The target was L-ribulose-5-phosphate 4-epimerase from Lachnospiraceae.

Target sequence: MYLEFLEVKNAYIKASRRAFACGLAAASGGNISARIPGSGYMLIKPSGITLGDADEDNLLITDLEGTVIEGVRKPTKETILHGGIYRKMPEVGGIVHAHPLYSLMCANCFDLLPLVTKQMKQITDSPVPICKLKSLTVEQEGMEEIYRSLEQINRPCGFLLEEHGVVAFAKNVIEAEYIAELIEENARVYWNMKLMERGGAN

Starting minibinder sequence: MMTAEEARALVADESIPANARFFELIYNFEVAMLENGEEEDMEEMIRGLRELLEQVSPSFRPLAQQFLDKSVEEYRRRRQ

Modelled complex:
């Protein structure tokens, strides 16, 4: 069990650093988590650091309610989002939440994000849902809205939040980070397709 | 590989916080298990982990207990 935890820890650090390096997150924005298998606990991003700063010296372990179990920093303010997904979807082992430009633009302008790239179509067969919550901070009421959106989707891999960003999830945190990148790529293609349609209407 | 003497020294070293000592000892136990460490050394690491379990922070203790239980279960399975 402990060596399996070490594999998850290493994957979490790697995914966090990759998300920052590829531009999914700027400054101290974004948050990431990984389920510790069979435990009821998660590794989760602490407040006040960047995703690029992740290393063994700043790890944080919480329960799924966000209560700190091990580590000295405070967790991200979005622990309810991460813990809620893990409780609802036992198969999810990693979550990436970030604020990339095209996902945000699509979240603000559309009711759903259609699949327009081959890679996204290989991951899922349903559009990426866009949730329009009453508060920018995801709280329990917001989680219920997210659950309702996801329940109607076969093989969900993520969703967008109006005025907020993208949430991607998968069986492990490495795959969740890849899915966040692919959702942003799909959003970028779709945004530009919609721009071409406006220009073509002349 | 960690020896019984090294395990006892780590457990006794109060200059290192108990949570950190637990993480170090459980890691060394897992490595020694994969390297077919001597039974005396392995049993001393188990004793040390049980002692540290009482010293770790109350919030960490349930997870630490899970780590210990699963690692000892696997060790016993391998030595059957």
């Amino acid at each position: 069990m402990y060596l399996e935890f070490l594999e998850v820890k290493n994957a979490y650090i790697k995914a966090s650093r990759r998300a920052f390096a590829c531009g999914l997150a700027a400054a101290s924005g974004g948050n990431i988590s990984a389920r510790i298998p069979g435990s009821g606990y998660m590794l989760i991003k602490p407040s006040g650091i960047t995703l690029g700063d992740a290393d063994e010296d700043n790890l944080l372990i919480t329960d799924l309610e966000g209560t700190v179990i091990e580590g000295v920093r405070k967790p991200t303010k979005e622990t309810i989002l991460h813990g809620g997904i893990y409780r609802k979807m036992p198969e999810v082992g990693g979550i990436v939440h970030a604020h990339p430009l095209y996902s945000l633009m699509c979240a603000n302008c559309f009711d759903l994000l259609p699949l327009v790239t081959k890679q996204m179509k290989q991951i899922t067969d349903s559009p990426v849902p866009i949730c329009k919550l009453k508060s920018l901070t995801v709280e329990q009421e917001g989680m219920e809205e997210i659950y309702r959106s996801l329940e109607q989707i076969n093989r969900p891999c993520g969703f967008l939040l109006e005025e907020h960003g993208v949430v991607a999830f998968a069986k492990n945190v490495i795959e969740a980070e890849y899915i966040a990148e692919l959702i942003e790529e799909n959003a970028r293609v779709y945004w530009n397709m919609k721009l071409m349609e406006r220009g073509g209407a002349n | 590989m960690m020896t019984a003497e090294e395990a006892r020294a780590l457990v006794a070293d109060e200059s290192i916080p108990a949570n950190a000592r637990f993480f170090e000892l459980i890691y060394n136990f897992e490595v020694a298990m994969l390297e077919n460490g001597e039974e005396e050394d392995m049993e001393e690491m188990i004793r040390g982990l049980r002692e540290l379990l009482e010293q770790v922070s109350p919030s960490f203790r349930p997870l630490a207990q899970q780590f210990l239980d699963k690692s000892v279960e696997e060790y016993r399975r391998r030595r059957q």

All structures and outcomes described here were computed, and none came from a measurement.

## Design 1: p.Leu63Phe

Leu63, in binder helix 4, lay against target Tyr41 and Ile61. Its mutation to phenylalanine was predicted to be tolerated, and the starting sequence remained the working design. The ring kept both contacts and reached target Ile36 and Ile69. Binder Glu30 gained hydrogen bonds to the target's N-terminal backbone, while binder Ser59 lost its bond to the Ile69 backbone, so gains and losses may have cancelled.

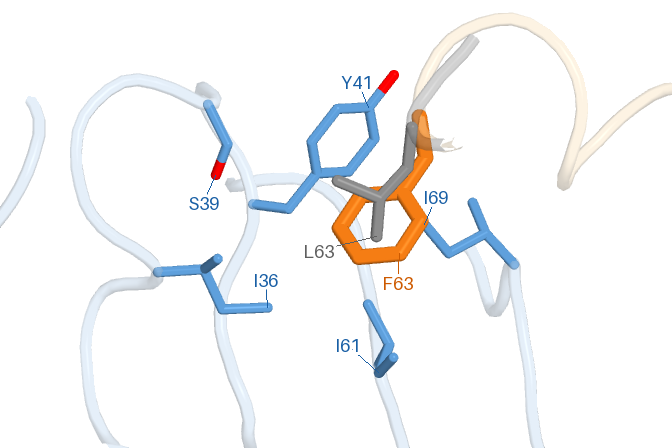
Close-up of p.Leu63Phe, with the old side chain gray, the new one orange, and target residues including Ile36, Tyr41, Ile61 and Ile69 blue. Dashes in these pictures mark polar contacts in a single prediction; the description keeps to bonds found in a majority of the models.

## Design 2: p.Asn19His

In binder helix 2, histidine replaced Asn19, a hydrogen-bond partner of target Glu70. Predicted binding was essentially unchanged, and the mutation was not kept. His19 only grazed Glu70, which also lost its packing with binder Phe23 and Phe60. New hydrogen bonds from binder Glu30 to the backbone of target Met1, Tyr2 and Leu3 may have compensated.

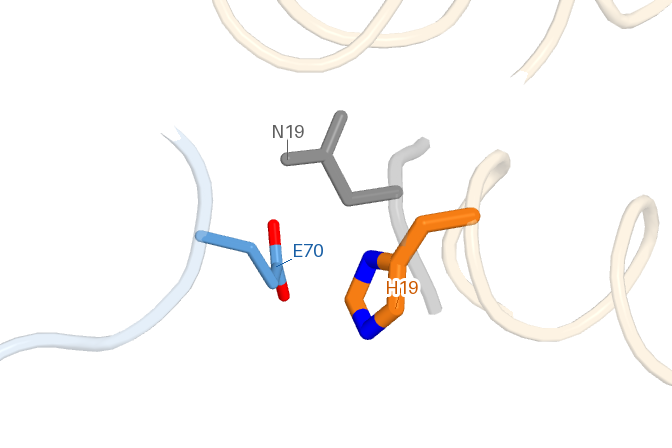
The p.Asn19His mutation beside target Glu70.

## Design 3: p.Ile26Leu

Binder Ile26, which rested on target Tyr2 from helix 2, became leucine. The variant matched the working design in silico and was set aside. Leu26 still met Tyr2, suggesting that either isomer suited the ring. Binder Glu30 engaged the target's N-terminus further, while binder Phe67 and Lys70 lost contact with target Met1.

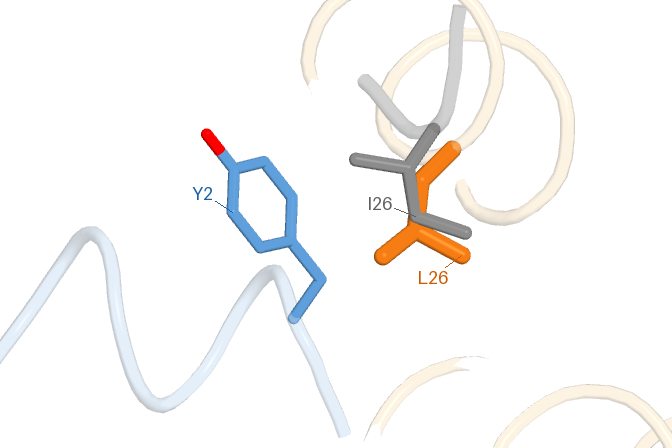
The p.Ile26Leu mutation beside target Tyr2.

## Design 4: p.Asn19Trp and p.Leu63Met

This design altered both binder Asn19, bonded to target Glu70, and binder Leu63, seated on target Tyr41 and Ile61. It underperformed the working design severely in silico. No reliable binding arrangement emerged, and the loss could not be assigned to either mutation.

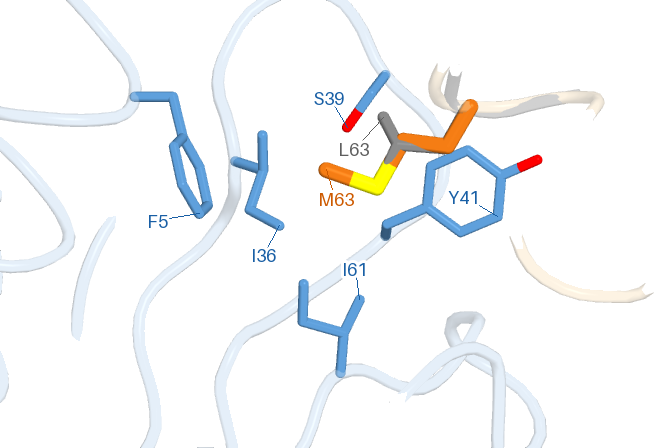
The p.Leu63Met mutation among target Phe5, Ile36, Ser39, Tyr41 and Ile61.

## Design 5: p.Ser71Tyr

Tyrosine replaced Ser71 of binder helix 4, which had only brushed target Tyr2. The mutation was predicted to be highly damaging. The binder could not be placed with confidence, possibly because a large ring had no room beside the target's N-terminus.

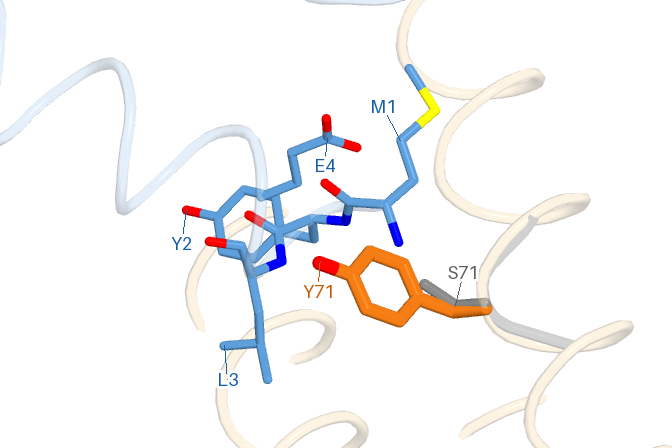
The p.Ser71Tyr mutation overlaid on the working design's pose, near target Met1, Tyr2, Leu3 and Glu4.

## Design 6: p.Leu63Val

Binder Leu63, the partner of target Tyr41 and Ile61, was shortened to valine. Predicted binding was far weaker, and the modelled complex was uncertain. Valine may have fallen short of these strand residues, and its β-branched shape is also less suited to a helix.

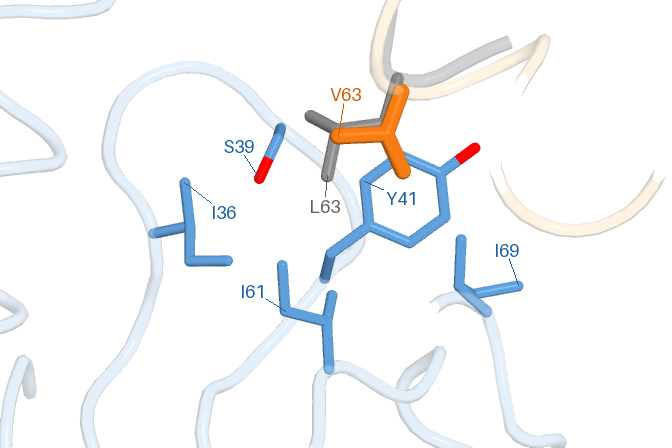
The p.Leu63Val mutation with target Ile36, Tyr41, Ile61 and Ile69.

## Design 7: p.Leu63Arg

Arginine took the place of the same leucine opposite target Tyr41 and Ile61. This was expected to reduce affinity sharply. No dependable contacts could be read, but burying a charge in a largely nonpolar patch was a plausible cause.

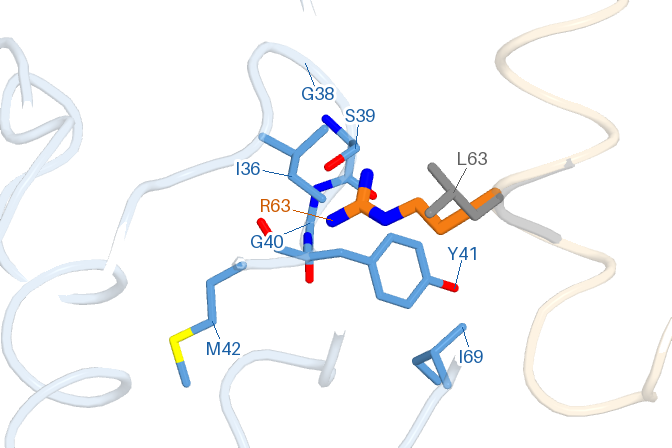
The p.Leu63Arg mutation superimposed on the working design's pose, near target Ile36, Ser39, Tyr41 and Ile69.

## Design 8: p.Ile26Val and p.Leu63Val

Valines replaced binder Ile26, which touched target Tyr2, and binder Leu63, which touched target Tyr41 and Ile61. The pair was predicted to be very damaging and gave no well-defined complex. Because p.Leu63Val alone had caused a large loss, the effect of p.Ile26Val remained unknown.

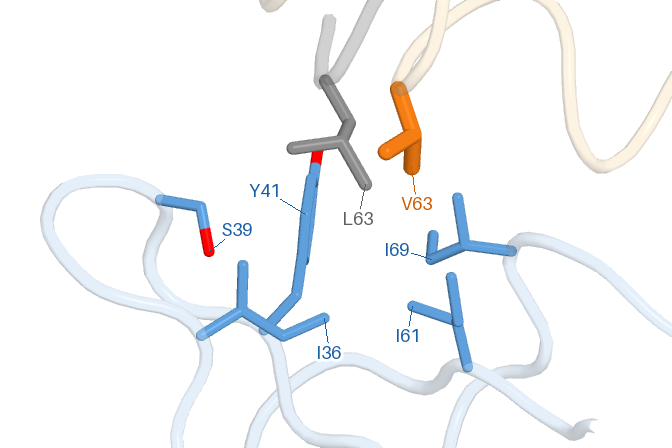
The p.Leu63Val mutation of this pair, facing target Ile36, Tyr41, Ile61 and Ile69.

## Design 9: p.Gln66Leu

Gln66, in binder helix 4, contacted target Ser39 and hydrogen-bonded to its backbone. With leucine there, the variant outperformed the working design in silico and replaced it. Leu66 gave up the hydrogen bond but stayed against Ser39 and reached target Met1, whose backbone gained a bond from binder Glu30. Nonpolar contact with methionine probably outweighed the lost polar interaction.

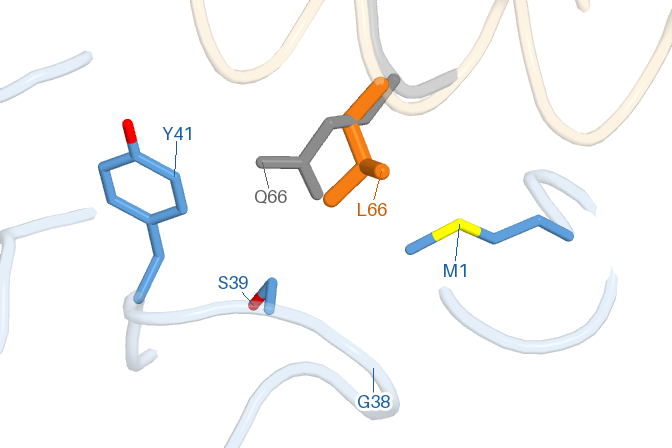
The p.Gln66Leu mutation with target Met1, Gly38, Ser39 and Tyr41.

## Design 10: p.Glu30Val and p.Leu63Thr

Glu30 of binder helix 2, hydrogen-bonded to the backbone of target Met1, Tyr2 and Leu3, became valine, while binder Leu63, on target Tyr41 and Ile61, became threonine. Predicted binding was much weaker, with no trustworthy placement. Valine's side chain cannot form those bonds, and threonine is shorter and more polar than leucine, so either mutation could have been responsible.

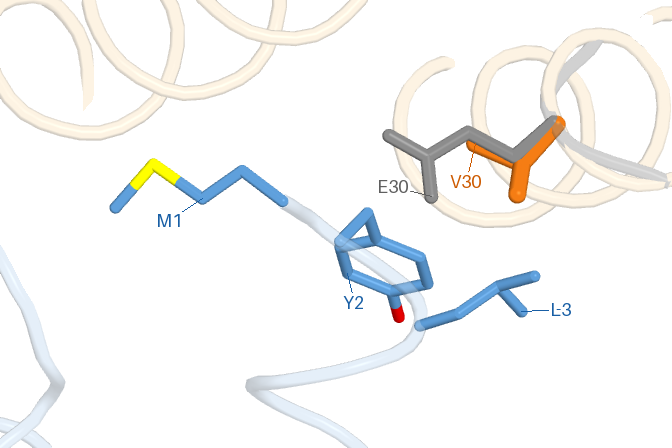
The p.Glu30Val mutation overlaid on the working design's pose, beside target Met1, Tyr2 and Leu3.

## Design 11: p.Ile26Lys

Lysine was substituted for binder Ile26, next to target Tyr2. A large reduction in affinity was expected, and the binding geometry was unresolved. Since leucine had been tolerated, the position appeared to need a nonpolar side chain.

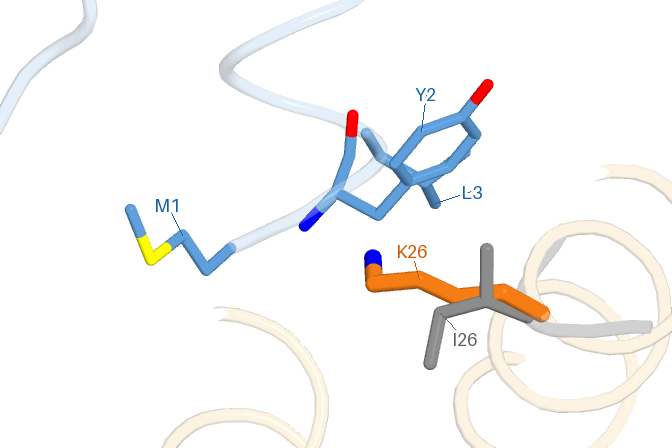
The p.Ile26Lys mutation superimposed on the working design's pose, near target Met1, Tyr2 and Leu3.

## Design 12: p.Glu44Ala and p.Ser59Ala

Alanines replaced binder Glu44 in helix 3, which had no persistent target contact, and binder Ser59 in helix 4, which touched target Ile69 and hydrogen-bonded to its backbone. The combination was predicted to be advantageous, and both mutations joined p.Gln66Leu in the working design. Ala44 remained off the interface, Ala59 kept only the packing on Ile69, and binder Glu30 lost its bond to target Met1. These contacts did not explain the gain. Alanine's preference for helices may have helped, but neither mutation was tested alone.

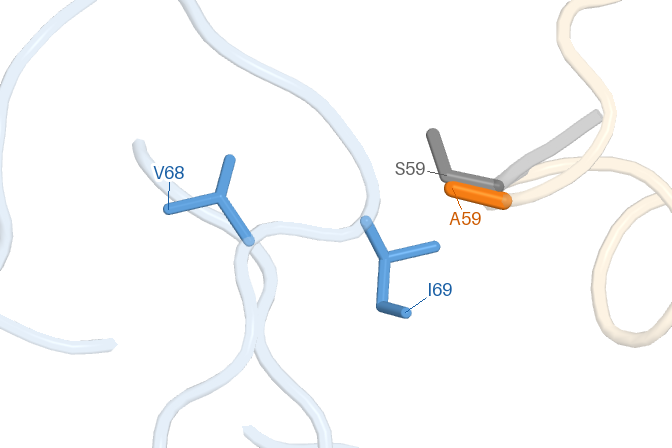
The p.Ser59Ala mutation beside target Val68 and Ile69.

## Design 13: p.Tyr27Phe

This mutation removed the hydroxyl from Tyr27 of binder helix 2, which lay across target Tyr2, Leu3 and Leu6. In silico, the variant underperformed by a wide margin. Phe27 retained the same partners and binder Asn19 gained packing against target Glu70, so the contacts left the hydroxyl's apparent importance unexplained.

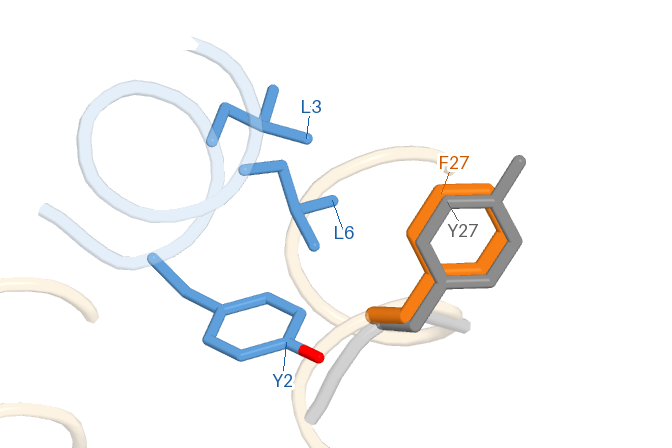
The p.Tyr27Phe mutation with target Tyr2, Leu3 and Leu6.

## Design 14: p.Phe67Leu

Phe67 of binder helix 4, nestled among target Met1, Tyr2 and Phe5, became leucine. The mutation was predicted to be strongly damaging. Leu67 reached only Met1, suggesting that the ring was needed to engage the target's aromatic side chains.

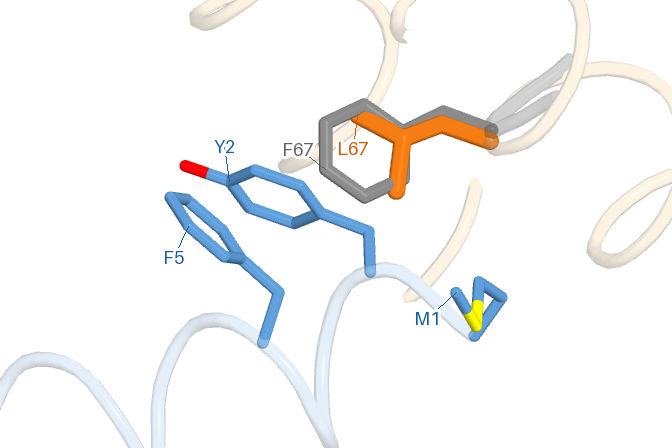
The p.Phe67Leu mutation with target Met1, Tyr2 and Phe5.

## Design 15: p.Ala59Ile and p.Phe67Tyr

Binder Ala59, on target Ile69, was enlarged to isoleucine, and binder Phe67, against target Met1, Tyr2 and Phe5, became tyrosine. Much weaker binding was predicted, without a credible model of the complex. Crowding at position 59 or a buried hydroxyl at position 67 could have contributed.

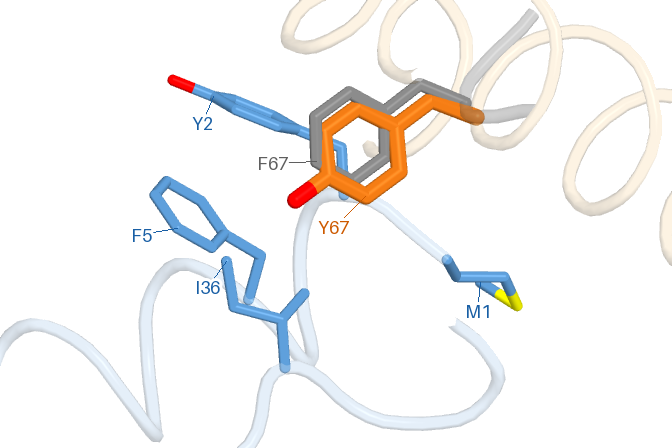
The p.Phe67Tyr mutation among target Met1, Tyr2, Phe5 and Ile36.

## Design 16: p.Ala59Asn and p.Pro62Ala

In binder helix 4, asparagine replaced Ala59, which contacted target Ile69, and alanine replaced Pro62, which skimmed target Tyr41. The pair was predicted to be tolerated but was not carried forward. Asn59 stayed on Ile69 and hydrogen-bonded to the backbone of target Val68, Ala62 remained marginal, and binder Leu63 gained contact with Ile69. The cost of stripping water from asparagine may have offset these additions.

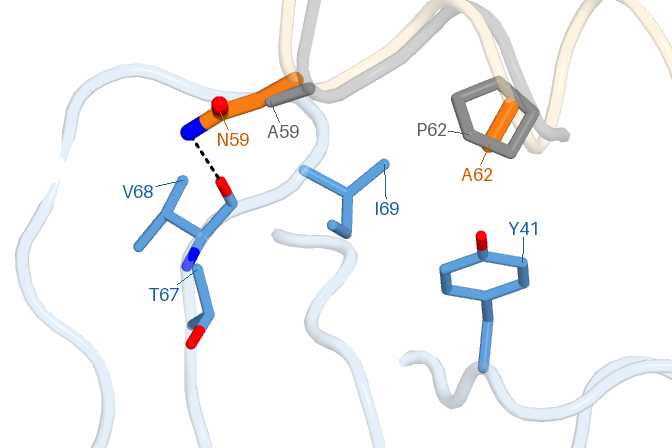
The p.Ala59Asn and p.Pro62Ala mutations with target Tyr41, Thr67, Val68 and Ile69.

## Design 17: p.Phe23His

Phe23 of binder helix 2, which leaned on target Tyr2 and Glu70, became histidine. This was expected to enhance affinity greatly, and the mutation entered the working design. His23 preserved the packing and hydrogen-bonded to both residues, probably because its ring nitrogens complemented their polar groups. Binder Glu30 also gained bonds to the backbone of target Met1, Tyr2 and Leu3, although these had appeared in design 2 without net benefit.

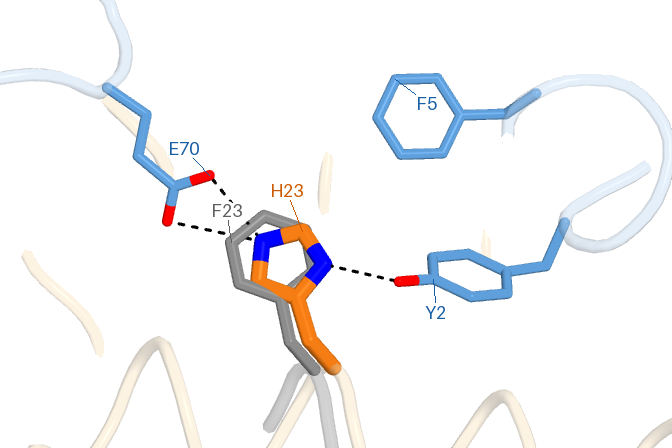
The p.Phe23His mutation with target Tyr2, Phe5 and Glu70.

## Final design and target preferences

Design 17 was the best overall and far outperformed the start in silico, with a confidently modelled interface. It carried p.Phe23His, p.Glu44Ala, p.Ser59Ala and p.Gln66Leu.

Final sequence: MMTAEEARALVADESIPANARFHELIYNFEVAMLENGEEEDMEAMIRGLRELLEQVSPAFRPLAQLFLDKSVEEYRRRRQ

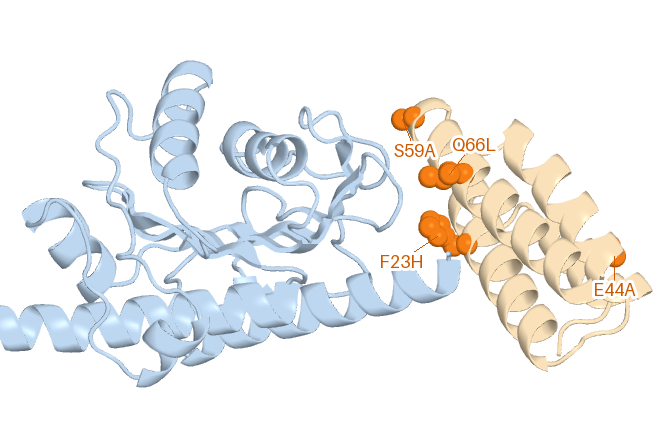
The final complex, with the target pale blue, the binder pale orange and the side chains that differ from the start as orange spheres.

The predictions favored a binder whose helices 2 and 4 covered the target's N-terminus, the neighboring strands and the loop bearing Ile69 and Glu70. On helix 2, they favored histidine at position 23 to bond with target Tyr2 and Glu70, isoleucine or leucine at 26 against Tyr2, and tyrosine at 27 over Tyr2, Leu3 and Leu6. Binder Glu30 bonded to the target's N-terminal backbone, though its contribution was never isolated.

On helix 4, they favored leucine or phenylalanine at 63 against target Tyr41 and Ile61, leucine at 66 against Met1, and phenylalanine at 67 against Met1, Tyr2 and Phe5. Alanine at 59 was favored in combination with alanine at 44. The single mutations they argued against were a positive charge at 26 or 63, valine at 63, phenylalanine at 27, leucine at 67 and a bulky tyrosine at 71.